Improving a minibinder against THEM6

The target is Protein THEM6 from Clupeocephala.

Target sequence: MCHMNNARYLRECDFARFSLYTRNGVFKAVRALRASMVVAATTIRYRRALCIGEGYELRSRIVTWDDKAFYLEQRFVSKKDGLVCAVMYCKQSVIRCSPDQIMQHLCKRKVQCPEFPEDLQHWVNFISASSQALRAESGLEDKNK

Starting binder: DDERRRRRREMVREAVLMLQDLLEDRGINVRIRARLDDDDPDTVIATIVVNGRVRRMRMSFEDFMYFILDMLNALAQ

Predicted structure:
């Protein structure tokens, strides 16, 4: 039995985020504000393999945001047994404006971001620590010239 | 079914608008138009104009959307 490969999960998530942003008006706001978005980071956990042809539902939602990015959760839920087969977080960076500006455009008022779930906060901290380490490597290299 | 077709048309329209805005902002002289095929709702007909040269392509809806996603990601930087 063939299983959905890891690259397919990521492609399905890309597609689902595009669909979500079309439906919820985020793309219209991004265009109105002359901004853009890029995927800055993803993390995916595989809990059970989905067989090729197995029915599933890909559930996507914006969990929260900070001053630079939206954070999304995307879940592959099997229609066969209702199990969450894979879970992804996506950091969607906003360029030339901020998530607060997008949300204010959409909601016609200032909107408080939800609190970060504990696991998402740990992942954000991981990204920050990794970026700091890479910058330190560059600084050390510069000092040795 | 009818809802699925309507949603696909909306996605194609939004995709073209997003891409065209980025191309214009970058000063890239490329125009793109696209629509779902009336007779095959899983097919997109795209027209790309580069420096006055016109290319018309038929591709699956999935391939079109991945093309757009790749272009948006490349141009967002």
């Amino acid at each position: 039995m063939c299983h959905m490969n890891n690259a397919r999960y990521l492609r399905e998530c890309d597609f689902a985020r595009f669909s979500l942003y079309t439906r919820n008006g985020v793309f219209k706001a991004v265009r109105a504000l002359r901004a853009s978005m890029v995927v800055a980071a993803t993390t995916i956990r595989y809990r059970r393999a989905l067989c090729i042809g197995e029915g599933y539902e890909l559930r996507s939602r914006i969990v929260t945001w900070d001053d630079k990015a939206f954070y999304l959760e995307q879940r592959f839920v099997s229609k066969k047994d209702g199990l969450v087969c894979a879970v992804m977080y996506c950091k969607q960076s906003v360029i030339r404006c901020s998530p607060d500006q997008i949300m204010q455009h959409l909601c016609k008022r200032k909107v408080q971001c939800p609190e970060f779930p504990e696991d998402l906060q740990h992942w954000v901290n991981f990204i920050s620590a990794s970026s700091q380490a890479l910058r330190a490597e560059s600084g050390l290299e510069d000092k040795n010239k | 079914d009818d809802e699925r077709r309507r949603r696909r048309r909306e996605m194609v329209r939004e995709a073209v608008l997003m891409l065209q805005d980025l191309l214009e902002d970058r000063g890239i002289n490329v125009r793109i138009r696209a629509r779902l095929d009336d007779d095959d709702p899983d097919t997109v007909i795209a027209t790309i104009v580069v420096n006055g040269r016109v290319r018309r392509m038929r591709m699956s809806f999935e391939d079109f959307m991945y093309f757009i996603l790749d272009m948006l990601n490349a141009l967002a930087q």

All structures and binding outcomes here are computed predictions, and none is an experimental measurement.

Round 1. The edit E14D shortens an acidic side chain in the binder's first helix, where E14 lies against the target's T22 and F27 and forms a salt bridge with K28. Predicted binding is essentially unchanged, and the starting sequence remains the working design. D14 still touches T22 and F27, but exchanges the salt bridge for a hydrogen bond to T22. One polar contact may simply make up for the other.

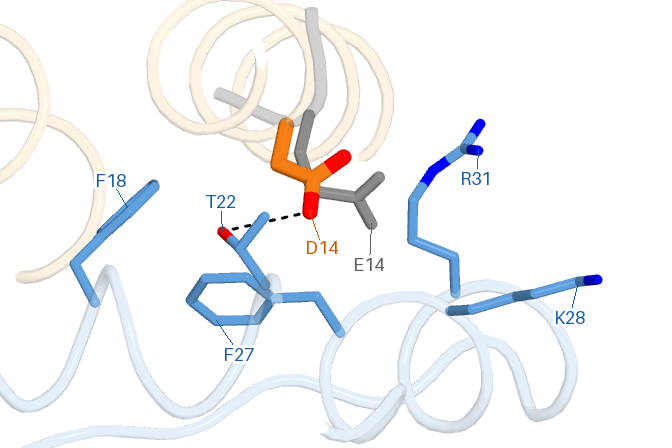
E14D is shown among target residues F18, T22, F27, K28 and R31, with the old side chain in gray, the new one in orange and the target's residues in blue. Here and below, any dashes link polar atoms that lie close in one sampled model; only those that persist from model to model count as bonds in the text.

Round 2. In the binder's second helix, Y66 rests against the target's R11 and hydrogen-bonds to its backbone. Y66F removes the hydroxyl group. The variant scores level with the working design and is not kept. F66 contacts the target's R11 and F15 without the hydrogen bond, which suggests that the bond is dispensable.

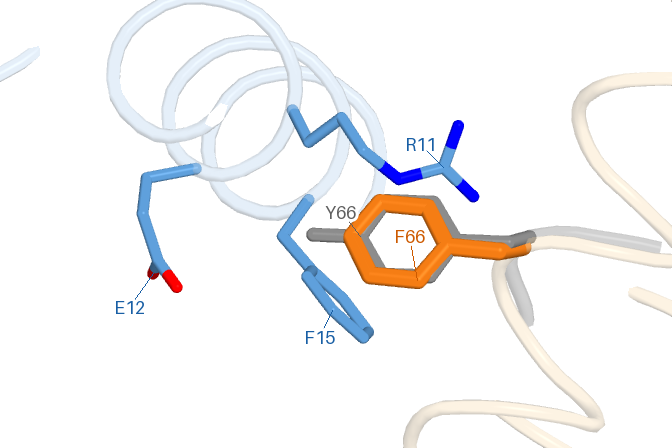
Y66F is shown beside target residues R11, E12 and F15.

Round 3. Y66N replaces the same tyrosine, next to the target's R11, with a small polar amide. Predicted binding is greatly improved, and this becomes the working design. N66 touches the target's R11 and F15, while the binder's E62 no longer sits near the like-charged target E12. The binder's M11 and L69 pick up contacts with target F18 and F15 respectively, though these have also appeared in neutral rounds. Since phenylalanine brought no gain, shedding the bulky ring may be what lets this helix settle better.

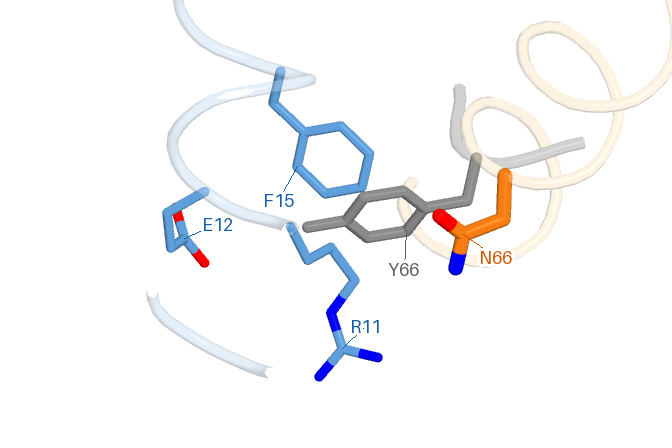
Y66N is shown with R11, E12 and F15 of the target.

Round 4. D21K reverses a charge on the first helix, where D21 only grazes the target's R31. By the model, the variant is much less likely to bind, so D21 stays. K21 sits close to the target's positively charged R34, the binder's D25 loses its salt bridge to that arginine, and binder M18 loses touch with target R31. Repulsion is the likely cause: even an acid with little direct contact can suit a basic patch far better than a lysine.

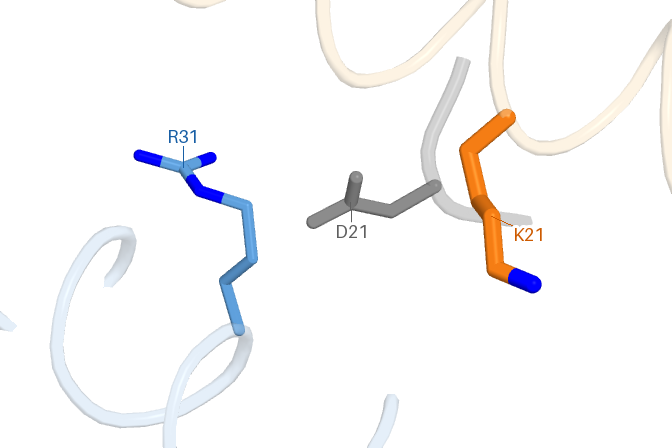
D21K is shown near the target's R31.

Round 5. E62R reverses a charge on the second helix. In the working design, E62 forms salt bridges with the target's R8 and R11 and lies against R11 and F15. Predicted binding holds about steady, and the edit is not carried forward. R62 keeps the F15 contact and pairs with the target's E12, at the price of sitting near the like-charged R8. This patch offers both charges, which may be why either sign finds a partner.

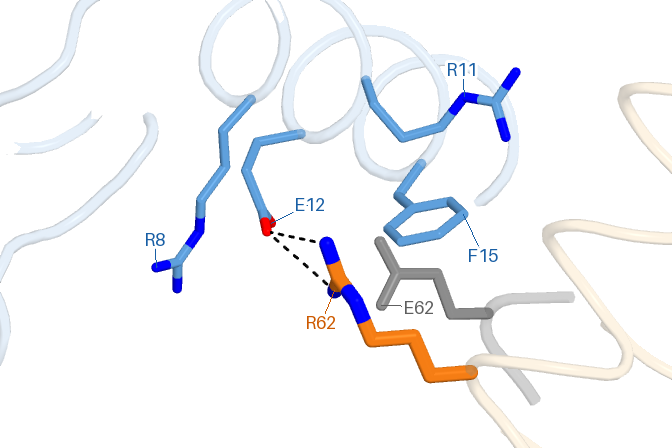
E62R is shown among target residues R8, R11, E12 and F15.

Round 6. E62V puts a short, branched hydrophobic residue in place of the glutamate that bridges to the target's R8 and R11. It scores far below the working design and is dropped. V62 retains only the contact with target F15, and the binder's D25 switches from target R34 to R96. Taken with round 5, this suggests that position 62 needs a long side chain able to form a salt bridge. Valine's poor fit to helices may add to the cost.

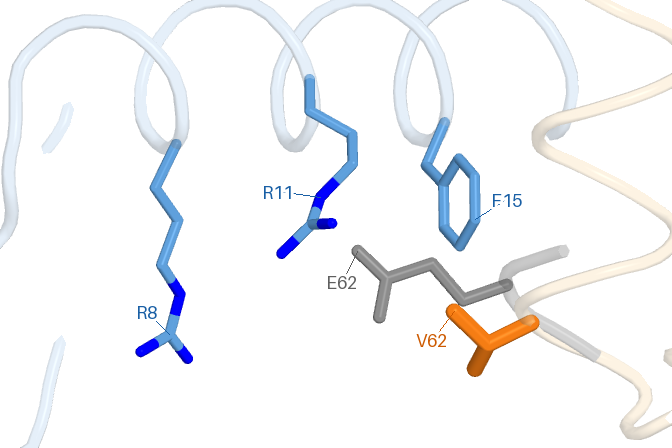
E62V is shown with the target's R8, R11 and F15.

Round 7. A15, on the binder's first helix, sits against the target's F18, and A15I makes it considerably larger. The edit is predicted to weaken binding sharply and is discarded. The model cannot place this variant on the target with any certainty, so there are no new contacts to read. Plausibly, alanine leaves room for the F18 ring and isoleucine crowds it out.

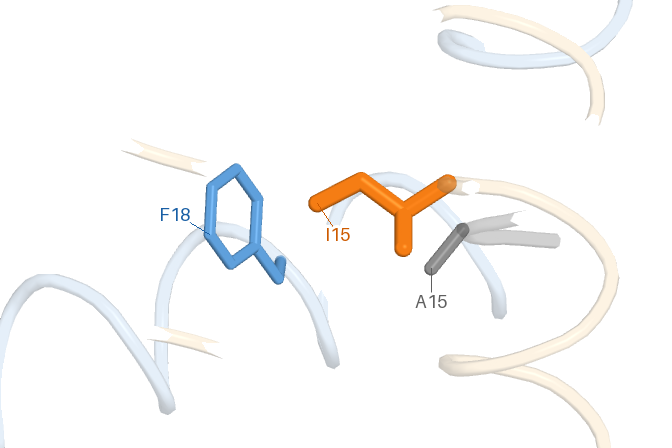
A15I is shown next to the target's F18.

Round 8. D25E lengthens the first-helix acid that forms a salt bridge with the target's R34. Predicted binding is reduced, and the working design keeps D25. E25 pairs with the target's R96 instead, and the binder's E62 again comes close to target E12. The new pairing may be less favorable in this design, although the contacts do not clearly account for the loss.

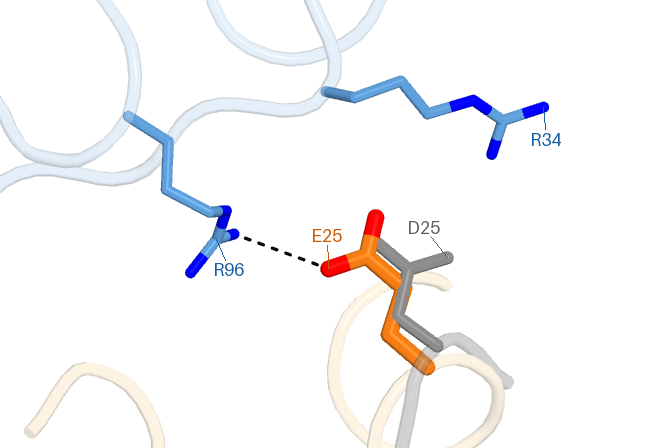
D25E is shown with target residues R34 and R96.

Round 9. In the working design, E14 touches the target's T22 and F27 and forms a salt bridge with R31. E14R makes it positive. The variant is far less likely to bind, by the model, and is set aside. The binder adopts a different pose, in which R14 just brushes the target's E12. Aspartate was tolerated here, so arginine's charge, and perhaps its bulk, probably conflicts with the target's K28 and R31.

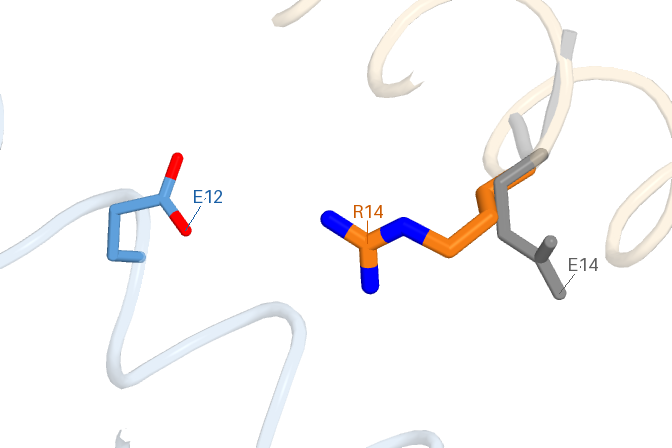
E14R is shown near the target's E12, with the old binder laid onto the new pose.

Round 10. L72F introduces an aromatic ring on the second helix, where L72 makes only a glancing contact with the target's F18. Predicted binding falls steeply, so L72 is retained. F72 finds no lasting contact with the target, and the binder's M11 and N66 lose their contacts with target F18 and F15 respectively. The ring may disturb how the helices sit while contributing nothing itself.

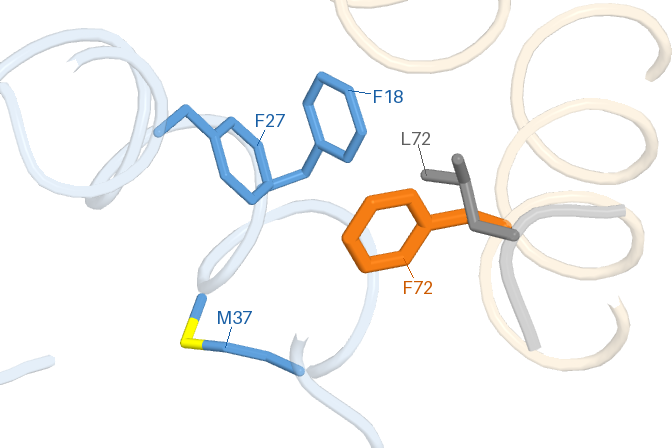
L72F is shown with target residues F18, F27 and M37.

Round 11. The binder's M65 lies against both F15 and F18 of the target. M65F exchanges its flexible chain for a rigid ring. This scores below the working design and is not adopted. F65 touches the same aromatic residues, but the binder's N66 loses target F15 and its L69 loses target F18. Methionine probably molds to this surface in a way that leaves room for its neighbors.

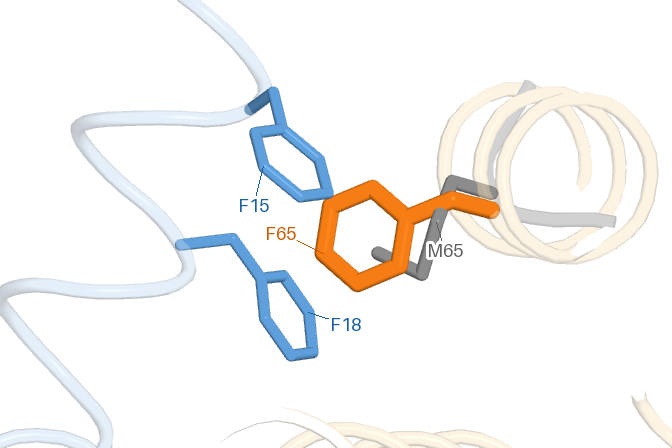
M65F is shown beside the target's F15 and F18.

Round 12. N73F places a large hydrophobic residue near the end of the second helix, where N73 lightly brushes the target's V38. The model predicts much weaker binding, and the working design stands. F73 makes no consistent contact with the target. No other contact changes explain a loss this large, but the ring evidently finds no pocket to fill.

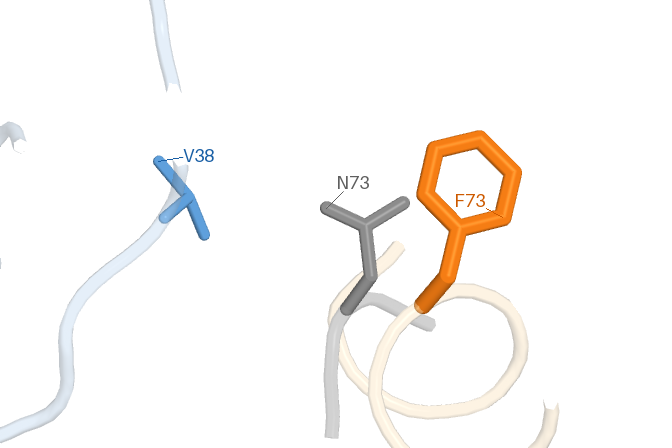
N73F is shown near the target's V38.

Round 13. A76M enlarges the residue at the tip of the second helix, whose backbone hydrogen-bonds to the target's S36 and R96. Predicted binding is greatly reduced, and A76 stays. The pose shifts, leaving M76 without those bonds and only just in reach of the target's M37. The binder's M18 and D25 also lose their hold on target R31 and R34 respectively. A small side chain is probably what lets the backbone approach closely here.

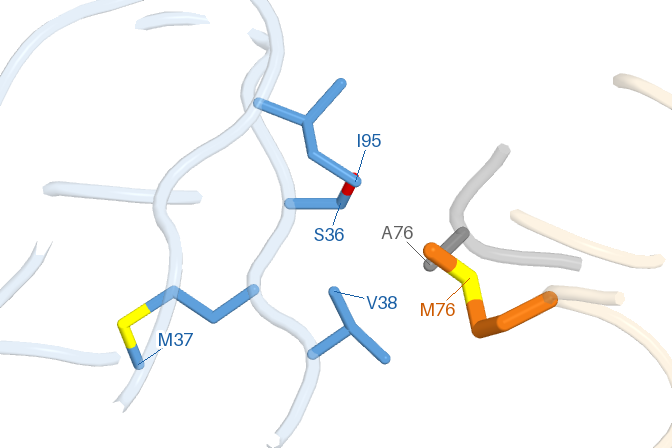
A76M is shown among target residues S36, M37, V38 and I95.

Round 14. M18, on the binder's first helix, rests against the target's F27 and R31. M18L keeps it hydrophobic but makes it shorter and branched. The edit is predicted to strengthen binding and joins Y66N in the working design. L18 keeps both contacts and adds the target's F18, which the binder's I68 now touches too. Leucine's shape appears to tighten the hydrophobic cluster around that ring, enough to outweigh binder E62 returning close to target E12.

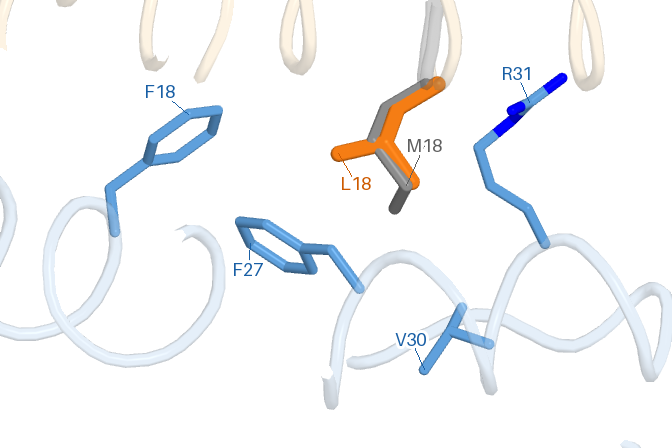
M18L is shown among target residues F18, F27, V30 and R31.

Round 15. D25E is now made in the design carrying L18, where D25 still pairs with the target's R34. It scores about the same as the working design and is not kept. E25 again turns to the target's R96, and the backbone of binder A76 loses its hydrogen bond to that arginine. The two may compete for R96. Comparison with round 8 shows that an edit's predicted cost can depend on the rest of the design.

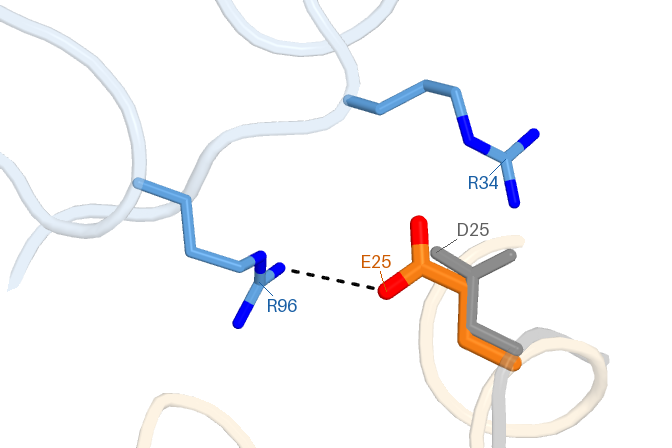
D25E, in the design carrying L18, is shown with the target's R34 and R96.

Round 16. N66F puts an aromatic ring back at position 66, where the binder's asparagine now touches the target's F15. The variant is less likely to bind, by the model, so N66 remains. F66 leans against the target's R11 instead, and the binder's E62 loses its salt bridge to target R8. This agrees with rounds 2 and 3: a small polar residue seems to suit this spot better than either ring.

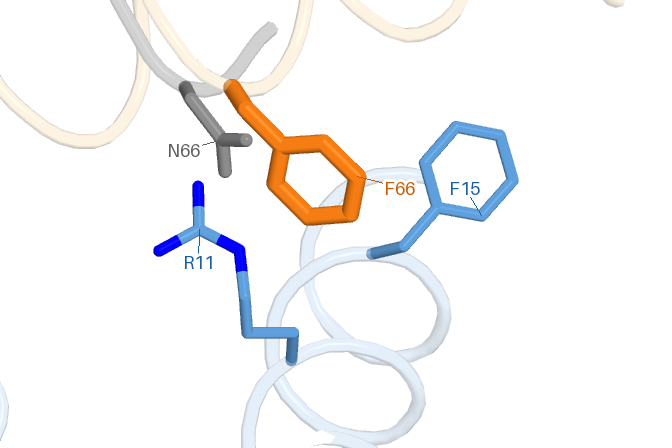
N66F is shown beside target residues R11 and F15.

The best design overall carries Y66N and M18L. It scores far above the starting binder, and its interface is predicted with confidence.

Final binder: DDERRRRRREMVREAVLLLQDLLEDRGINVRIRARLDDDDPDTVIATIVVNGRVRRMRMSFEDFMNFILDMLNALAQ

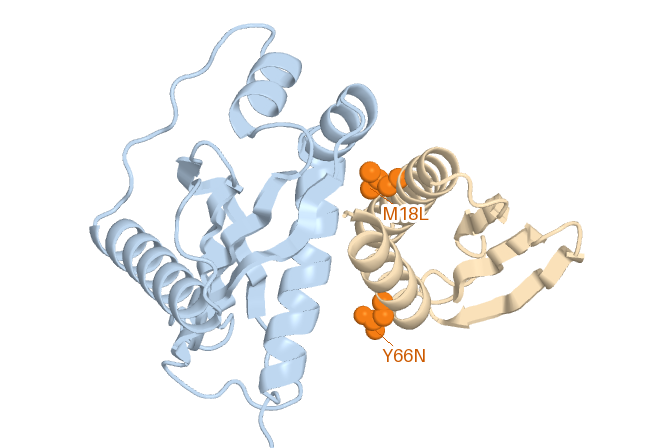
The final complex is shown with the target in pale blue, the binder in pale orange and the side chains that differ from the start as orange spheres.

For this target, the predictions favor a closely fitted hydrophobic center around its F15, F18 and F27. The binder supplies this through M11, A15, L18, M65, I68 and L69. Shape seems to matter more than size, with alanine preferred at 15, leucine at 18 and methionine at 65. Beside this center, position 66 does best with the small, polar asparagine.

Around the edge, the predictions favor acids at binder positions 14, 21 and 25, facing the target's K28, R31 and R34, with aspartate the safer choice at 25. Position 62 does well with a long charged side chain of either sign, and a small residue at 76 appears to preserve the backbone hydrogen bonds to target S36 and R96. The changes to avoid, by the model, are positive charge at 14 or 21, valine at 62, added bulk at 15 or 76, and aromatic rings at 65, 66, 72 or 73.